Researcher: The target is the BTB domain of Xenopus laevis BTB/POZ domain-containing adapter for CUL3-mediated RhoA degradation protein 2. The site is made mostly of helices and loops, and the binder is a 78-residue minibinder.

Target sequence: KYIRLNVGGCLYYTTVQVLTRHDTMLKAMFSGRMEVLTDKEGWILIDRCGKHFGSILNYLRDDTIALPK

Starting binder: SGVISKKQLKSTIKKQGKKAKSDEKLVDKMFDKIVKELGEDDDEFDIDDVADVIVDHQDEFGDLSKLLYPHLLLLQFQ

Modelled complex:
Amino acid sequence: KYIRLNVGGCLYYTTVQVLTRHDTMLKAMFSGRMEVLTDKEGWILIDRCGKHFGSILNYLRDDTIALPK
Amino acid sequence: SGVISKKQLKSTIKKQGKKAKSDEKLVDKMFDKIVKELGEDDDEFDIDDVADVIVDHQDEFGDLSKLLYPHLLLLQFQ
């Protein structure tokens, strides 16, 4: 399942599988245990600064770090 | 809430330094760099600001930066 995330105004596309791969708050949010806020267009709203969220997603995908330049 | 205390920051750097087998001097150097850049008188720091400093100085701190950066960011989601 492909989902759309709005993290503090930064837009991301990912899967539930990526978000639940590690034991984090993201796993709790997307394992069906918590309700998440969704806007009318289908964006799931995460009220956090999204500047480094892309790096978080890459870590969840690959277990590796790509520090941005 | 997306912030980390000065004490928690130092503890976190030490833990990742042990994993990276970094010399304690390097650990102290990174801590001092972050505090100096963000405000020596502050007791709390925005995690995204700390991450910015880590990225800006990653060549200096090598593997310590590579371990610290994701760990720090993930604290926001624990």

How do they meet?

Modeller: Binder helix 3 lies against target Cys49, His52, Leu67 and Pro68, and its Asp52 forms a salt bridge with target Lys51. Helix 4 runs from target Ile65 and Tyr59 past Ile56 to Leu26 and Phe53. All structures and binding outcomes here are computed predictions, not measurements.

Researcher: Binder Leu73, in helix 4, rests against target His52 and Ile56. Does p.Leu73Phe make the binder stick better?

Modeller: No, predicted binding is worse, and no reliable pose emerges. The rigid ring may not fit where leucine does.

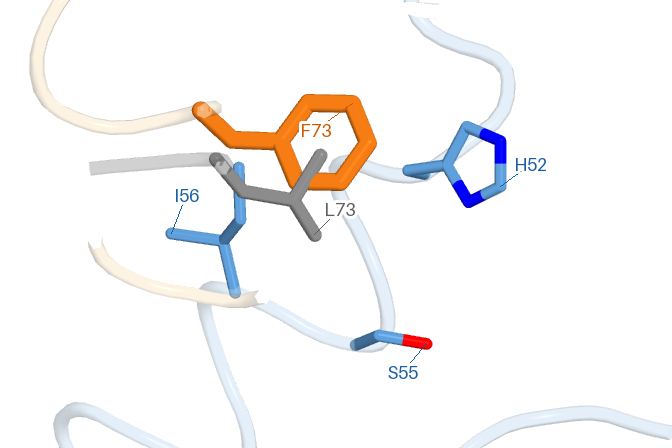
The p.Leu73Phe substitution, with the old side chain gray, the new one orange, and target His52, Ser55 and Ile56 blue. Here and below, any dashes link polar atoms that lie close in one sampled model; a bond that most other predictions lack is treated as absent in the text.

Researcher: Binder Asp42 sits in a loop, with no lasting target contact. Does p.Asp42Gly strengthen or weaken the complex?

Modeller: Neither, in the prediction. Gly42 also stays off the target, and binder Gln76 loses its backbone hydrogen bond to target Arg48 at no evident cost.

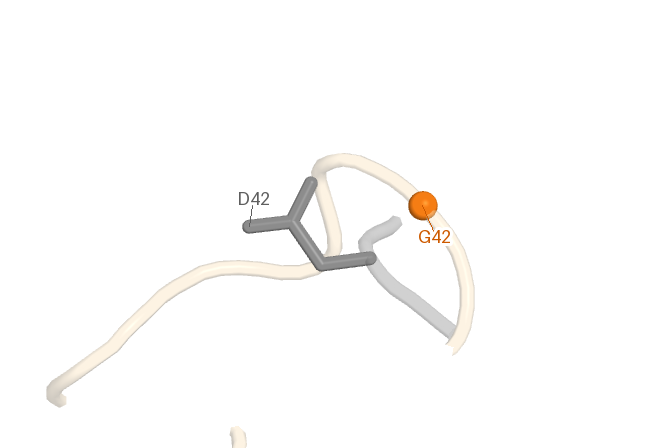
The p.Asp42Gly substitution, with the old binder laid onto the new pose and no target residue close enough to draw.

Researcher: Returning to binder Leu73, against target His52 and Ile56, does binding rise after p.Leu73Thr?

Modeller: No, it is predicted to fall, and the binder's placement becomes uncertain. Threonine is smaller, more polar and less suited to helices. With phenylalanine also worse, the position seems to favor leucine's size and shape.

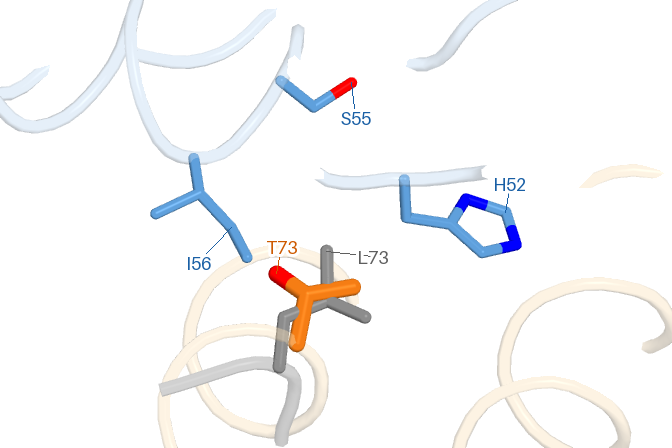
The p.Leu73Thr substitution beside target His52, Ser55 and Ile56.

Researcher: Binder Gln76, in helix 4, leans on target Arg48 and hydrogen-bonds to it through side chain and backbone. With p.Gln76Met, is binding predicted to drop?

Modeller: No, it is predicted to stay level. Met76 keeps only the backbone bond, while binder Tyr69 gains contact with target Ala66, and binder Leu74 with target Ile65. Either these compensate or the glutamine side chain adds little.

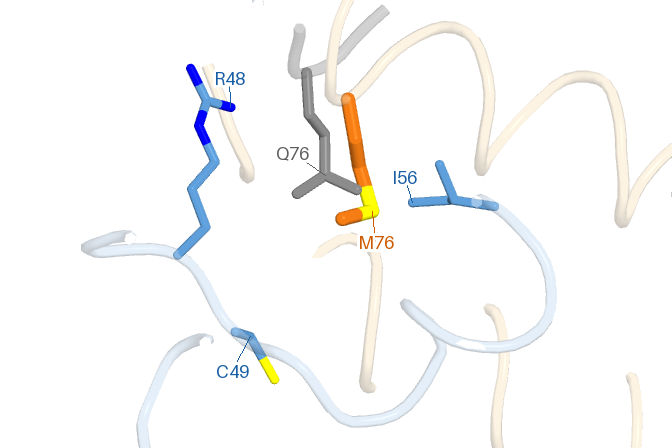
The p.Gln76Met substitution beside target Arg48, Cys49 and Ile56.

Researcher: Binder Pro70, in helix 4, touches target Tyr59 and Ile65. Does p.Pro70Lys improve the hold?

Modeller: Yes, predicted binding improves, and this candidate becomes the running best. Lys70 keeps the same partners, and binder Lys66 now reaches target Ile65. Removing proline may ease the helix, while lysine's hydrocarbon stem can still cover these nonpolar surfaces.

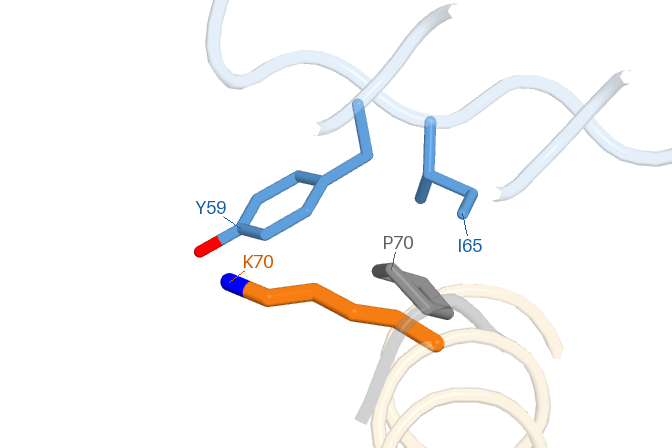
The p.Pro70Lys substitution beside target Tyr59 and Ile65.

Researcher: Binder Phe77, ending helix 4, nestles among target Leu26, Arg48, Phe53 and Ile56, with a backbone hydrogen bond to Met25. Does p.Phe77Lys strengthen or weaken the complex?

Modeller: It weakens the modelled complex. Lys77 holds no stable contact, probably because a charge is costly to bury in a largely hydrophobic pocket beside an arginine.

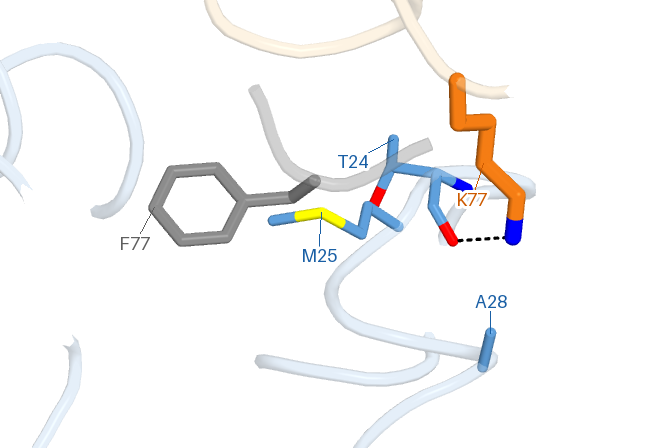
The p.Phe77Lys substitution near target Thr24, Met25 and Ala28, with the old binder laid onto the new pose.

Researcher: With binder Phe77 in that same pocket, does binding rise after p.Phe77Tyr?

Modeller: Yes, it is predicted to rise, so Tyr77 joins Lys70 in the running best. It keeps phenylalanine's contacts and also packs against target Met25. The ring presumably preserves the fit, though that small addition may not explain the gain.

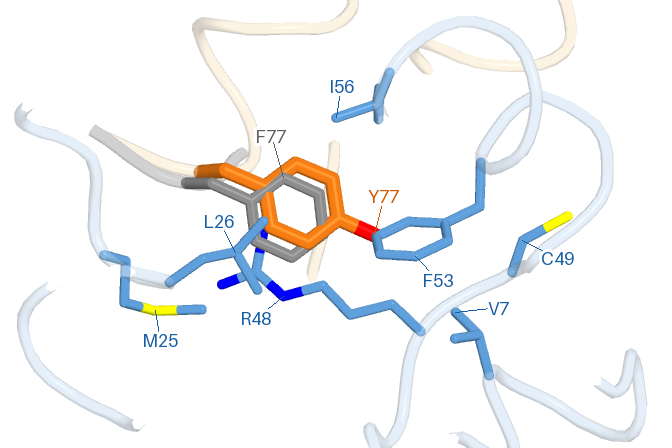
The p.Phe77Tyr substitution among target Met25, Leu26, Arg48, Phe53 and Ile56.

Researcher: Binder Ile13, in helix 1, has no regular partner on the target. Assuming p.Ile13Thr, is binding expected to drop?

Modeller: No, it is expected to hold level. Thr13 is likewise outside the interface.

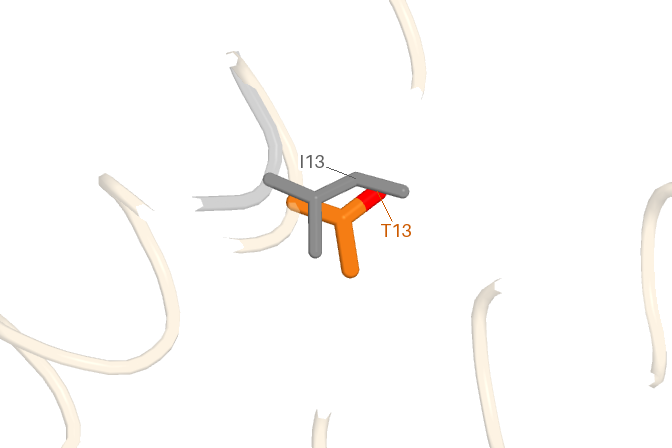
The p.Ile13Thr substitution, with no target residue close enough to draw.

Researcher: Binder Asp49 is in helix 3 but makes no persistent target contact. Does p.Asp49Lys make the binder stick better?

Modeller: No, predicted binding stays roughly where it is. Lys49 finds no partner either, which may be why reversing the charge matters little.

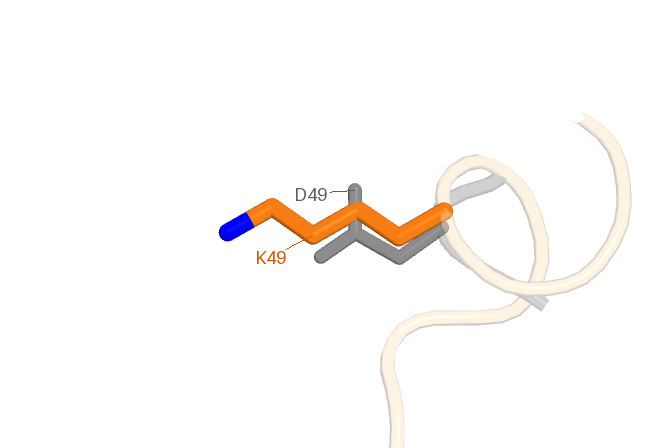
The p.Asp49Lys substitution, with no target residue within drawing range.

Researcher: Binder Leu74, in helix 4, lies on target Tyr59. Does p.Leu74Arg strengthen or weaken the complex?

Modeller: It is predicted to weaken it. Arg74 only grazes Tyr59, binder Lys70 loses that ring, and binder Asp48 parts from target His52. A long, charged side chain probably covers this aromatic surface less well than leucine.

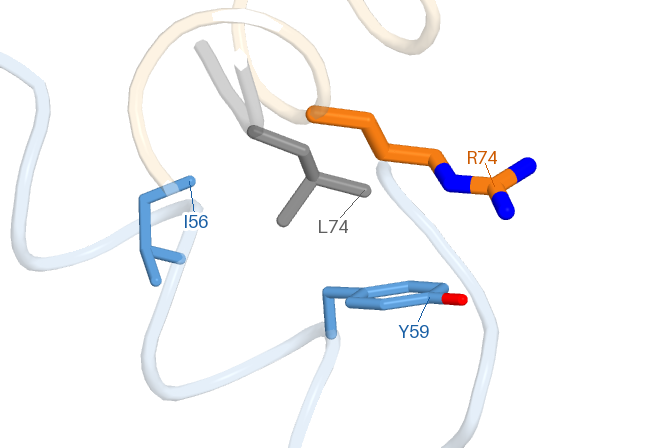
The p.Leu74Arg substitution beside target Ile56 and Tyr59.

Researcher: The binder's terminal Gln78 just brushes target Met25. Does binding rise after p.Gln78Asn?

Modeller: No, computed binding stays flat. The shorter amide makes the same glancing contact, so little seems to depend on it.

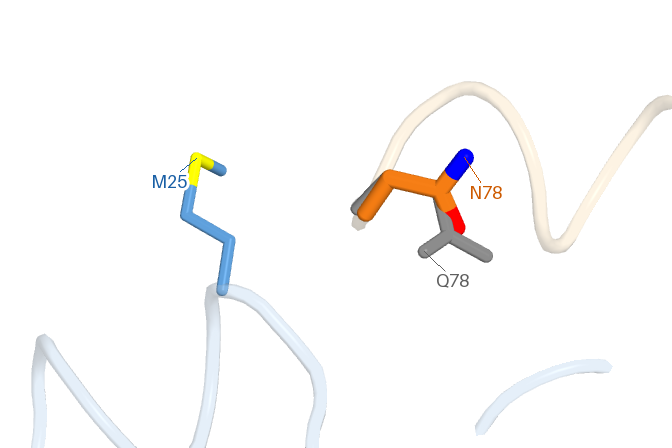
The p.Gln78Asn substitution beside target Met25.

Researcher: Binder Tyr77 contacts target Met25, Leu26, Arg48, Phe53 and Ile56. With p.Tyr77Leu, is binding predicted to drop?

Modeller: No, it is predicted to stay level, and the running best keeps tyrosine. Leu77 retains the backbone bond to target Met25 and sits against Thr24, Leu26 and Ile56, while binder Lys70 loses target Tyr59. The pocket apparently accepts a hydrophobic side chain without a ring.

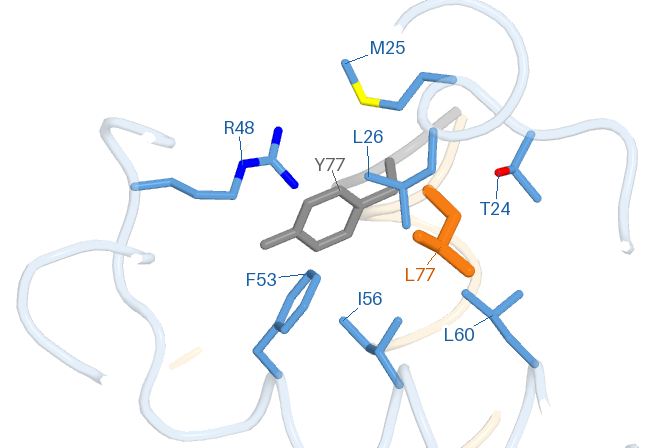
The p.Tyr77Leu substitution among target Thr24, Met25, Leu26, Phe53 and Ile56.

Researcher: Binder Asp42 is off the interface, and binder Lys70 touches target Tyr59 and Ile65. Do p.Asp42Gly and p.Lys70Ile together make the binder stick better?

Modeller: Yes, predicted binding improves greatly, and both enter the running best. Gly42 remains unengaged, Ile70 keeps lysine's partners, and binder Tyr69 loses a contact with target Ile65. Since p.Asp42Gly alone is neutral in the starting design, Ile70 is the likelier cause. Its branched, uncharged side chain may fit this nonpolar patch more snugly.

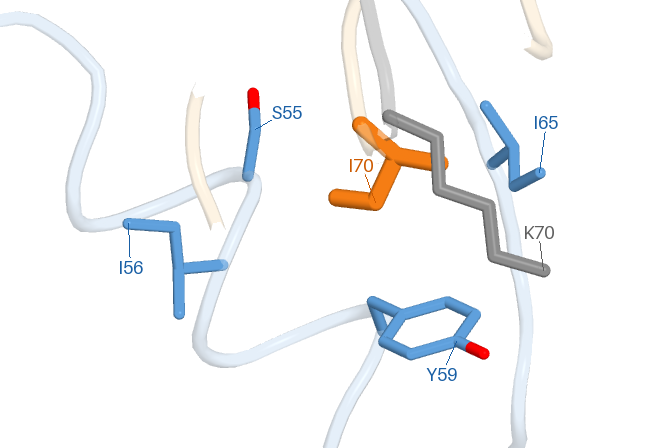
The p.Lys70Ile substitution beside target Ser55, Ile56, Tyr59 and Ile65.

Researcher: Binder Asp49 still lacks a steady partner. In this background, does p.Asp49Lys strengthen or weaken the complex?

Modeller: Neither, by prediction. Lys49 again leaves the target alone, and aspartate stays.

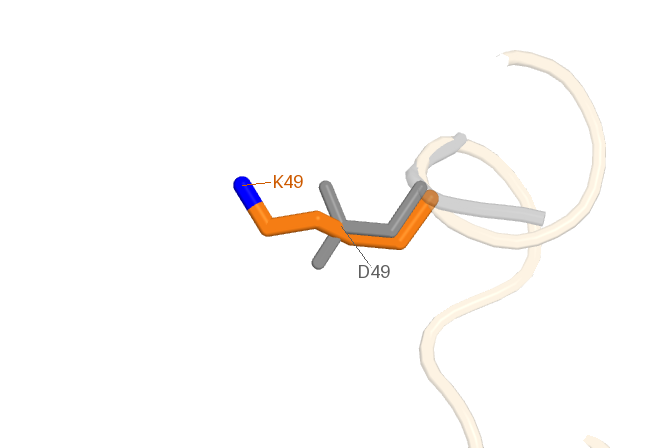
The p.Asp49Lys substitution, with no target residue near enough to show.

Researcher: Binder Leu74 rests on target Tyr59, and binder Gln76 now has only its backbone bond to target Arg48. Does binding rise after p.Leu74Tyr with p.Gln76Glu?

Modeller: No, it is predicted to fall sharply. Tyr74 keeps target Tyr59 and adds His22 and Thr24, Glu76 keeps the backbone bond, and binder Asp48 loses target His52. The larger ring might shift the binder, or the new charge might be poorly accommodated, but this candidate cannot separate those effects.

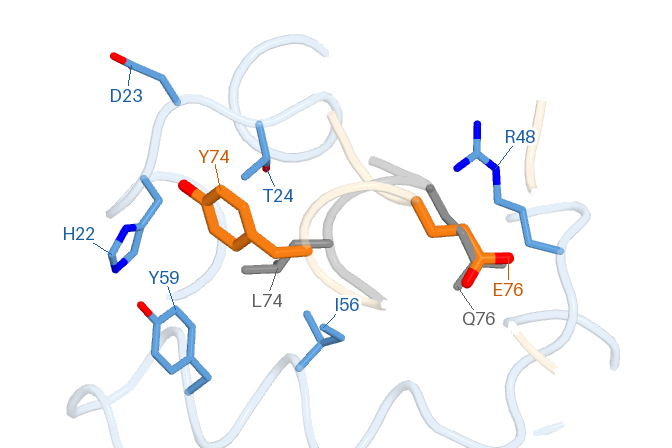
The p.Leu74Tyr and p.Gln76Glu substitutions near target His22, Thr24, Arg48 and Tyr59.

Researcher: Binder Gly2, in the N-terminal loop, has no consistent target contact. Assuming p.Gly2Asn, is binding predicted to drop?

Modeller: No, it is predicted to remain level, so glycine stays. Asn2 does hydrogen-bond to target Arg48, but such a bond may only replace one with water.

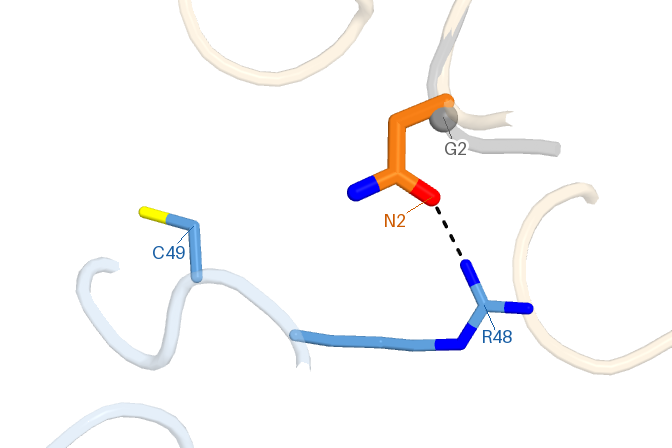
The p.Gly2Asn substitution beside target Arg48 and Cys49.

Researcher: Binder Ile70 meets target Tyr59 and Ile65, while binder Tyr77 sits among target Leu26, Arg48, Phe53 and Ile56. Do p.Ile70Leu and p.Tyr77Trp improve the hold?

Modeller: No, predicted binding worsens. Both positions keep their partners, Trp77 also reaches target Val7 and Ile46, and binder Tyr69 regains target Ile65. These contacts do not explain the loss. Tryptophan may crowd the pocket or leucine may fit less well, and neither can be singled out.

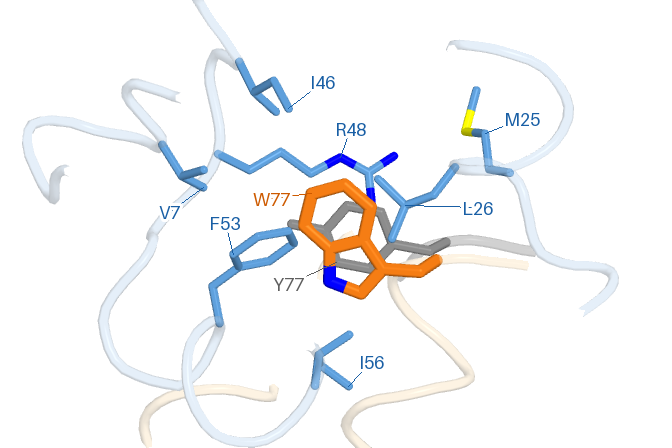
The p.Tyr77Trp substitution among target Val7, Leu26, Ile46, Arg48, Phe53 and Ile56.

Researcher: Binder Asp48, in helix 3, touches target Cys49 and His52. Binder Tyr69, in helix 4, hydrogen-bonds to target His52 and Ser55 and lies against Leu67 and Pro68. Do p.Asp48Trp and p.Tyr69Leu strengthen or weaken the complex?

Modeller: They weaken it greatly in the prediction, leaving no trustworthy pose. Leucine cannot make tyrosine's side-chain hydrogen bonds, and tryptophan adds considerable bulk, so either or both could be responsible.

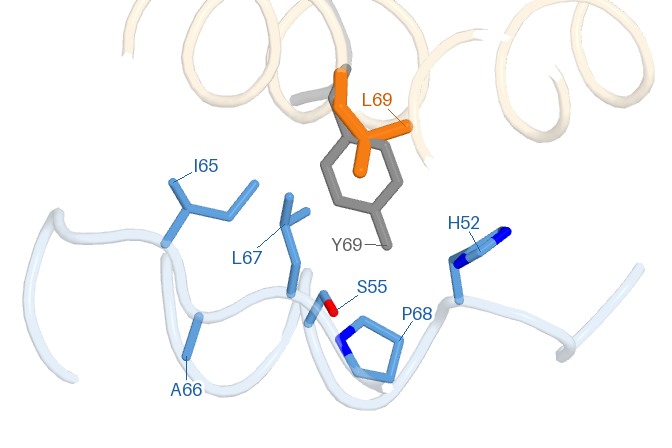
The p.Tyr69Leu substitution beside target His52, Ser55, Leu67 and Pro68.

Researcher: Binder Tyr77 still occupies the pocket of target Leu26, Arg48, Phe53 and Ile56, with its backbone bonded to Met25. Does binding rise after p.Tyr77Phe?

Modeller: No, it is predicted to fall. Phe77 has the same contacts, so they offer no explanation. The hydroxyl seems to help when the residue is this kind of ring, although leucine does comparably to tyrosine without one in the earlier background.

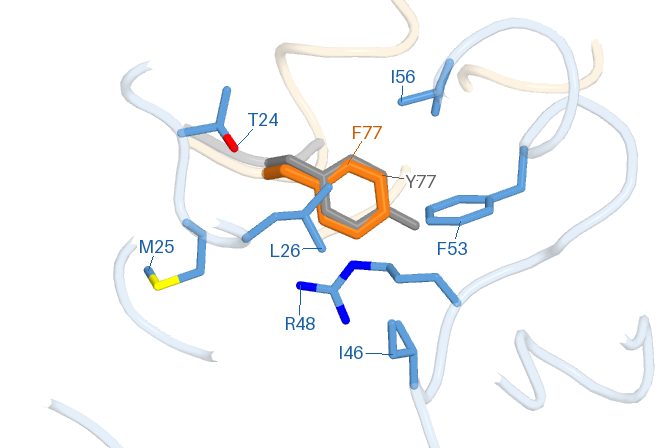
The p.Tyr77Phe substitution among target Met25, Leu26, Arg48, Phe53 and Ile56.

Researcher: Which design is best overall?

Modeller: The one carrying p.Asp42Gly, p.Pro70Ile and p.Phe77Tyr relative to the start. It is predicted to bind far better, with a confidently modelled interface.

Final binder: SGVISKKQLKSTIKKQGKKAKSDEKLVDKMFDKIVKELGEDGDEFDIDDVADVIVDHQDEFGDLSKLLYIHLLLLQYQ

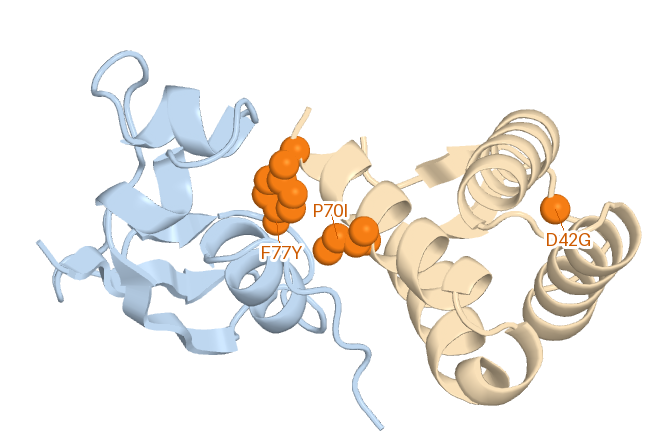
The whole final complex, with the target pale blue, the binder pale orange, and side chains that differ from the start as orange spheres.

Researcher: What does this target want from a binder?

Modeller: The predictions favor a well-fitted hydrophobic face on binder helix 4. That means isoleucine at 70 against target Tyr59 and Ile65, leucine at 73 against target His52 and Ile56, and leucine at 74 on target Tyr59. At binder position 77 they favor tyrosine over phenylalanine, with leucine a plausible alternative, packed by target Leu26 and Ile56 and backbone-bonded to Met25.

The favored design also keeps its polar contacts: binder Tyr69 with target His52 and Ser55, binder Asp52 with target Lys51 and His52, and binder Gln58 with the backbone of target Pro68. Binder Asp48, Ala51 and Val55 add packing from helix 3. None of these is varied alone, so their individual worth is uncertain.

The predictions argue against phenylalanine or threonine at binder position 73, arginine at 74 and lysine at 77. They also disfavor the pairs Tyr74 with Glu76, Leu70 with Trp77, and Trp48 with Leu69. Single substitutions away from the interface change little, and reaching more target residues does not by itself improve predicted binding.